# A minibinder against a probable L-asparaginase

Our target is a probable L-asparaginase, the product of the ansA gene of Deinococcus radiodurans. The site consists mainly of a loop rich in proline and arginine, together with the helices and tail at the C-terminus.

Here is the target: MPASLPRLALIHTGGTIASRPSPDGRGLTPQTPPALPGLEGVQVSEHQPFNLPSPHVTPAHMQQLAHLIEQLAGGHDAVVVTHGTDTLEETAFFLHLCLPAGLPVVLTGSMRHAEEVSWDGPGNLLDAAQVALCPQTAGRGPLVVFGGDIFDARTVTKVHTSAVDAFGGYPGPIGRIDRTAAGPQVHYFARPEPRPTFRPVTLERRVEILYAYAGWQGEGYAGALERADGLVIAALGTGNLPPELLPLIAATDKPVVLATRTHAGPILPVYGYAGGGATLVEAGAIPASFLNAHKARLLLLVLLNLGASREDIRRVFTQGVF

And here is the starting minibinder, 80 residues long: SDETLRQLIWEAIFLIWQALELLDKGDPQTAIKMLQEALDTAQDAISEAEELGNPELIEYAKWLVDLAQELLEEARQRLE

Predicted structure:
Amino acid sequence: MPASLPRLALIHTGGTIASRPSPDGRGLTPQTPPALPGLEGVQVSEHQPFNLPSPHVTPAHMQQLAHLIEQLAGGHDAVVVTHGTDTLEETAFFLHLCLPAGLPVVLTGSMRHAEEVSWDGPGNLLDAAQVALCPQTAGRGPLVVFGGDIFDARTVTKVHTSAVDAFGGYPGPIGRIDRTAAGPQVHYFARPEPRPTFRPVTLERRVEILYAYAGWQGEGYAGALERADGLVIAALGTGNLPPELLPLIAATDKPVVLATRTHAGPILPVYGYAGGGATLVEAGAIPASFLNAHKARLLLLVLLNLGASREDIRRVFTQGVF
Amino acid sequence: SDETLRQLIWEAIFLIWQALELLDKGDPQTAIKMLQEALDTAQDAISEAEELGNPELIEYAKWLVDLAQELLEEARQRLE
């Protein structure tokens, strides 16, 4: 084998792609990671820092993964990560925030397990590897590849509980991979963008999420604020809340970030009624831009662990330093 | 002081971000100036973090120095 062959690190973390029905019929349990389907002329190293269903993955696991990827960077041309789909988008966004540029990192998983008809594991895994090794991927941050779509880590989200094409987001994929008789073809619809490189040493700060709904009067807000170093609220529409929240937000110097419970679109603080987004921002709330609540939580967590002031946090979110 | 350290770290972060945007826009000359300022600021942050004995922020400030140096090298290559 020539010494100049591409070197791919394949990192398994768990999920349905690494699961099988248990022998006792009680459901899927973690098992041996899937083999990479035939990828000729590539040297593959395999790693398994943990083997977890994605609901068990924490920011500490995401940081462990980031450290492993940094350790592998000097010896590899690309990284593929297999991950359960429920929190895959959070891990992808954490890596986007915290890894240096230069080494392609592609995350994927599957909606079906190996014993299902037309299971999607092998296709997603091969697509992820081929995207990760594609020259046009160089200089891009971590990507999610799923069902032939290539997604930006900032915007990708799981939009369906069970469909094989479960991933989407606003504004949508940034590229595609298609198989042809001449081999895989990767097409990007957007150019690479700058991204931050935050690097917290610990993740001991606390960020809690509250979810707004019709008739909410701030139940749980005081307790969450007391326990947390900052809050994210999944607010209504463009960033509006019931009027009871306005004096509560005005009364704290802790960061309170407004995301939306709406599926897509940025926070637009334009309403002037009590609890309207303009009044909340005037009172000190921080609009989350286009980040959903759980990505806004991860960003806030990273910033707090780096000692960011409330003004630093506002600047990051409003200037798009993510 | 803790506030001085925080200000140095976050100034370095924002200078690096501004430099990245300038590189993306094809202005490596201005990016080099920003990155040199970021490097100097991050080096000051190391000194401040060491005096305060904050190992998390010492490690991060050292990492910011390494990042600024790497980006400086990249920016200078784009001029050549």

Every structure and binding effect we will discuss is computed, not measured.

The binder meets the site with two helices. On helix 1, W10 lies against target F198, L303 and V316, F14 against R315, V316 and V321, and W17 against P194 through P196 and V321. On helix 3, E56, E59, Y60 and W63 follow the target loop from T197 to T202. Each round mutates the best design so far, which we call the parent.

## Helix 1 and the proline-rich loop

Round 1 tries L20F/E21I/W63Y, which is predicted to impair binding. The phenylalanine covers target P194, R195 and P196, where leucine made little contact, and binder Y63 hydrogen bonds to T197. However, binder W17 loses P194 and R195, and D24 loses its salt bridge to target R191. The new ring may simply compete with its neighbours.

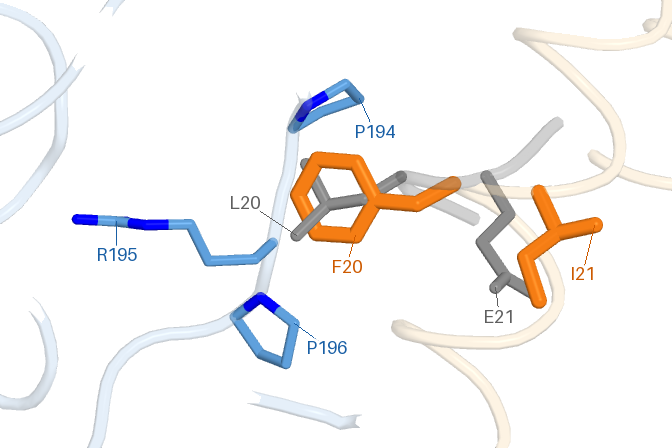
L20F and E21I near target P194, R195 and P196, with old side chains in gray, new ones in orange and target residues in blue. Here and below, any dashes link polar atoms that lie close in one sampled model; only those that persist from model to model count as bonds in the text.

In round 2, F14Q/W17M/E59F/Y60N is predicted to bind more weakly. Binder position 14 trades aromatic packing for a hydrogen bond to target D312, position 59 gives up its salt bridge to R199, and position 60 no longer reaches L306. Binder M17 finds new contacts, but the whole binder shifts, and we cannot single out one cause.

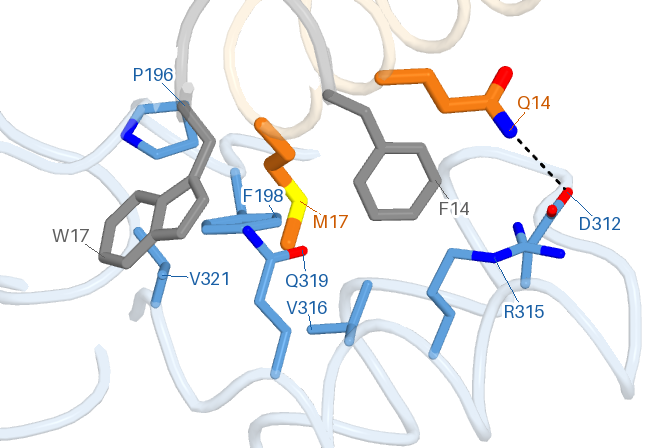
W17M and F14Q among target P196, F198, D312, V316 and Q319.

Round 3 brings I13F/W17L/Q18E/E21R/L67Y and is predicted to improve binding. Binder I13 only grazes target F198, whereas F13 rests against both P196 and F198. One helical turn away, the smaller L17 keeps only target V321, and binder Y60 gains a hydrogen bond to the T197 backbone. An aromatic ring plausibly suits that proline and phenylalanine surface, although no mutation is isolated here. All five go into the new parent.

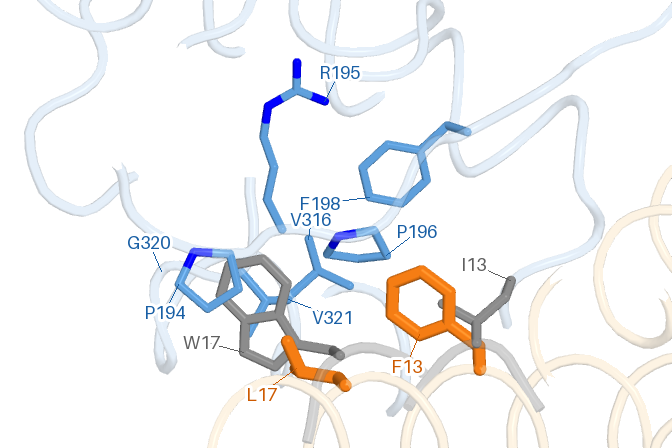
W17L and I13F beside target P194, P196, F198 and V321.

## The C-terminal helices and tail

Round 4, Q7R/R21E/L57F/K62E, is expected to give a weaker binder. Binder F57 keeps leucine's contact with target L306 and adds G307, while the other three new side chains have no lasting partner. The salt bridge from binder D24 to target R191 disappears, which may contribute.

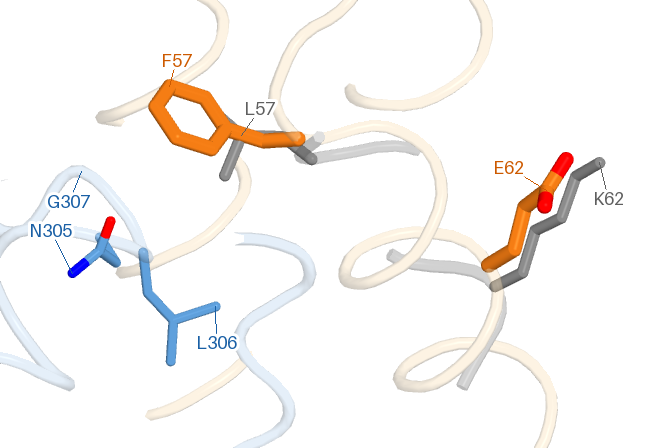
L57F and K62E, shown with target N305, L306 and G307.

Round 5, Q7R/L17Y/R21E/K62E, is predicted to bind slightly more tightly. Tyrosine spans target P196 and V321, where leucine reaches only V321, and binder E18 gains a salt bridge to target R315. Three mutations are shared with round 4, so the difference lies in adding Y17, keeping L57, or both. This design becomes the parent.

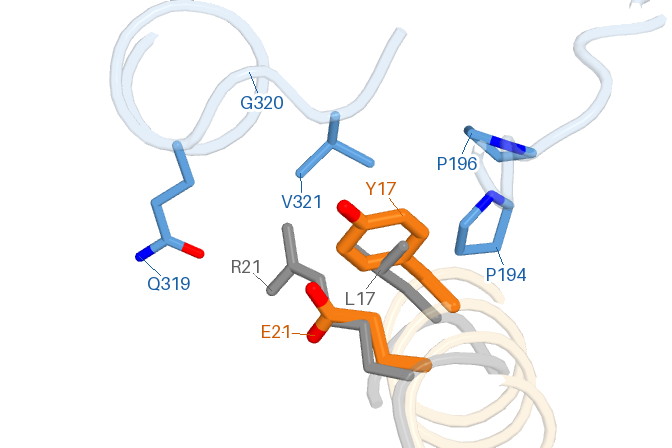
L17Y and R21E near target P194, P196, Q319 and V321.

## The loop's edge and the final helix

In round 6, L20T/Y67N is predicted to be tolerated, with no real gain, so the parent stays. Binder L20 and Y67 only skim the target loop around R195 and P196. Their smaller polar replacements touch it even less, and presumably there is little to lose.

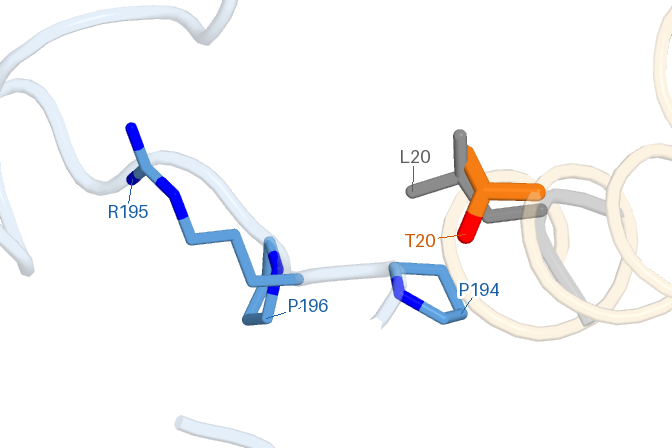
L20T beside target P194, R195 and P196.

Round 7 tests F14Q/L20V, which is predicted to destabilize the complex severely. Binder F14 lies across target D312, R315, V316 and V321, while glutamine offers just a hydrogen bond to D312. Although V20 packs against the loop, the binder moves, and its W10 loses both target F198 and a hydrogen bond to the L306 backbone. Position 20 has just accepted threonine, and round 2 also shifts with F14Q, so losing that ring is the likelier cause.

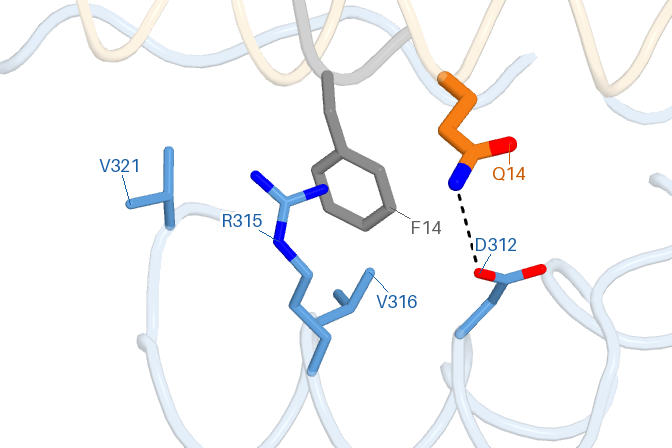
F14Q facing target D312, R315, V316 and V321.

## Helix 3 along the loop

With D24E/E56K/Y67Q in round 8, predicted binding is essentially unchanged. Binder E24 still touches target P194, and Q67 has no stable partner. K56 lies along target V201 and T202 and forms a salt bridge with E204. Either charge seems acceptable at position 56 in this setting, and we keep the parent.

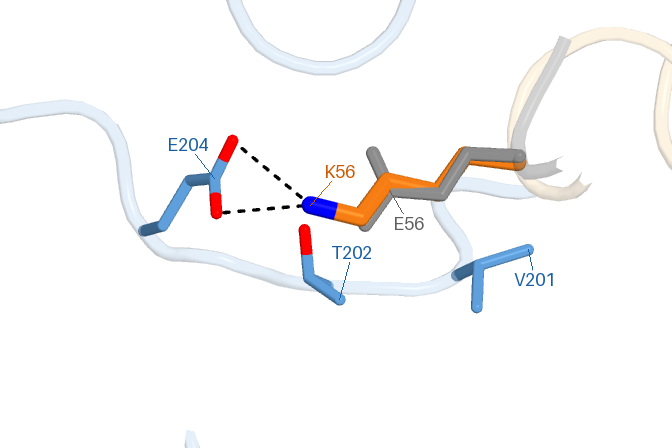
E56K with target V201, T202 and E204.

Round 9 makes the single mutation Y67M, predicted to be neutral. The flexible methionine settles against target P196, which tyrosine merely brushes, and binder L20 also closes on the loop. Binder D24 loses target P194 and W63 loses T197, perhaps cancelling the gain. The parent stands.

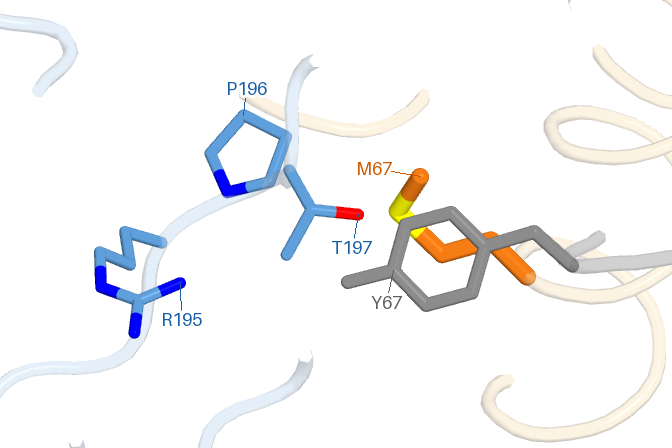
Y67M next to target R195, P196 and T197.

Round 10 combines Y60W/Y67M, and the pair is predicted to stabilize the complex. Tryptophan retains tyrosine's contacts with target R199 and L306, and adds F198 and a hydrogen bond to the T197 backbone. An indole offers a broad nonpolar face and an NH donor, a reasonable match for hydrophobic side chains beside accessible backbone. Since Y67M alone is neutral, the gain points to Y60W, at least alongside M67. Both are carried forward.

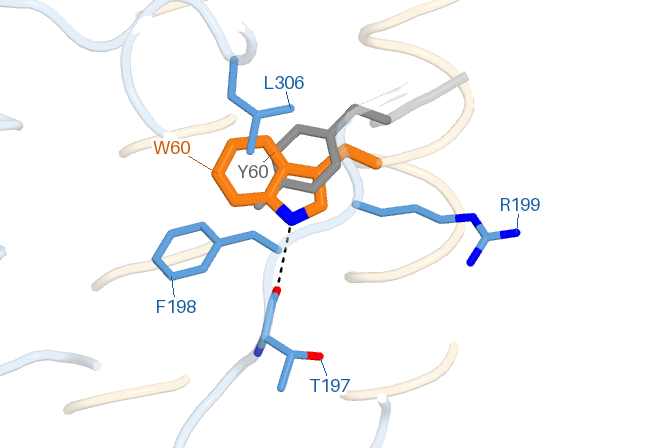
Y60W against target T197, F198, R199 and L306.

## Where the loop meets the C-terminal region

In round 11, E56S/W60D is predicted to be highly damaging. The parent's E56 hydrogen bonds to target T202, and its W60 links the loop to L306. The mutant cannot be placed reliably on the target, so we have no new contacts to interpret. Shortening both side chains may leave helix 3 with too little to hold on to.

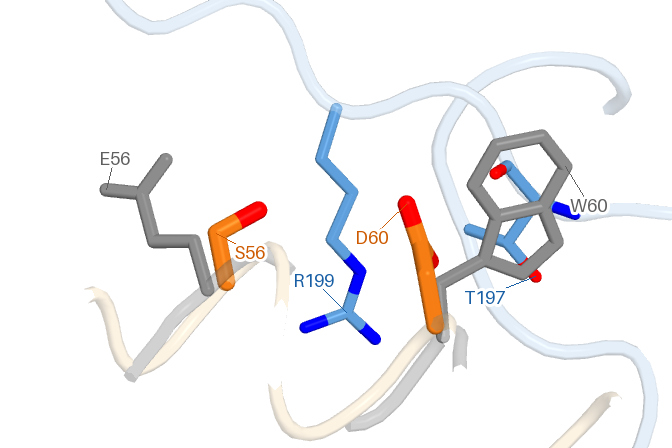
W60D and E56S with target T197 and R199, the old binder superimposed on the new pose.

Round 12 tries Y17L/W60D, which is expected to bind about as well as the parent and is not adopted. Binder L17 keeps target P196 and V321 but lacks tyrosine's hydrogen bond to the Q319 backbone, and D60 hardly reaches the target. Binder R6 gains a hydrogen bond to the L306 backbone and R7 a salt bridge to D312, which may compensate. So aspartate at position 60 cannot by itself explain round 11, and its effect appears to depend on the accompanying mutation.

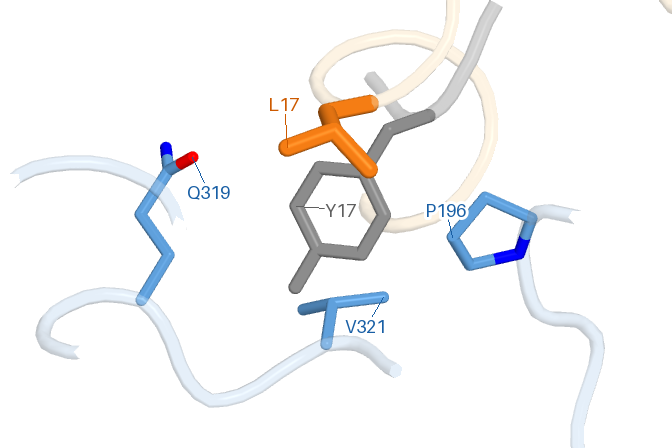
Y17L near target P196, Q319 and V321.

For round 13, E56K/L57F/W60Y is predicted to weaken binding. Binder Y60 preserves the packing but lacks the hydrogen bond to target T197. K56 loses the T202 contact and sits near the like charge of target R205, while F57 again extends to G307. Repulsion may matter, though K56 is tolerated in round 8. L57F is also suspect, since both designs carrying it fall behind their parents.

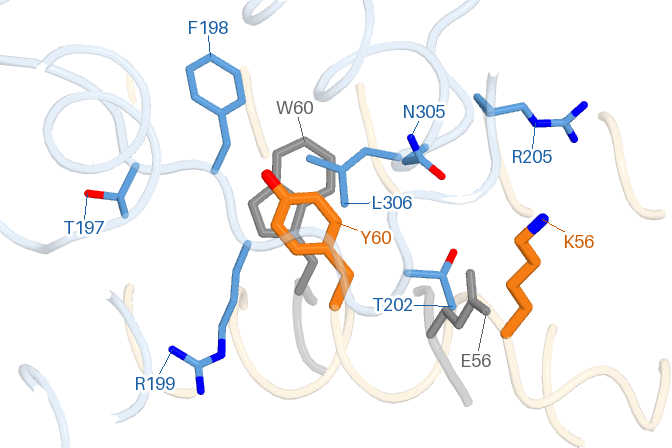
W60Y and E56K among target T197, F198, T202, R205 and L306.

Round 14, E21Q/D24E/W60Y, is predicted to leave binding much the same, and the parent is retained. Binder Q21 lightly touches target P194, and position 24 exchanges the R191 salt bridge for packing against P194. Here Y60 makes the same contacts as tryptophan, including the T197 hydrogen bond, suggesting that either ring can do this job.

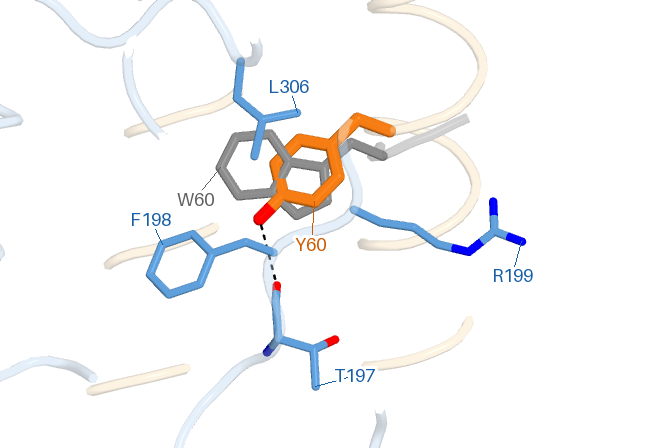
W60Y beside target T197, F198, R199 and L306.

## The whole interface

The best design is the one from round 10, carrying Q7R/I13F/W17Y/Q18E/Y60W/K62E/L67M relative to the start. It is predicted to bind far more tightly than the starting design, and its interface is modelled with confidence.

Its sequence is: SDETLRRLIWEAFFLIYEALELLDKGDPQTAIKMLQEALDTAQDAISEAEELGNPELIEWAEWLVDMAQELLEEARQRLE

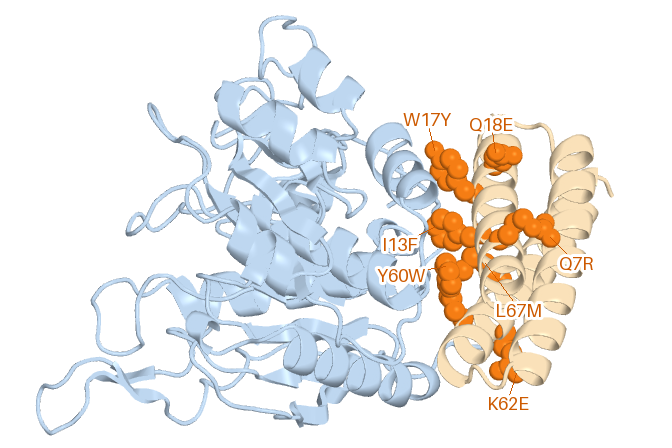
The final complex, with the target in pale blue, the binder in pale orange and side chains that differ from the start as orange spheres.

So what does this target want? The predictions favor an aromatic face on binder helix 1: W10 against target F198, L303 and L306, F13 on P196 and F198, and F14 on R315 and V316. Binder position 17 suits tyrosine against P196 and V321, with leucine also workable. Around that core, acidic binder residues 18, 24 and 59 pair with target R315, R191 and R199, although the first two bridges can be lost without a net predicted cost.

On helix 3, the predictions favor an aromatic hydrogen bond donor at position 60, reaching target F198, L306 and the T197 backbone, with W63 alongside on the loop. Binder positions 20 and 67 accept smaller polar residues. The changes to avoid, all judged in combinations, are above all glutamine at 14 and short polar side chains at 56 and 60 together, and more tentatively phenylalanine at 20 or 57.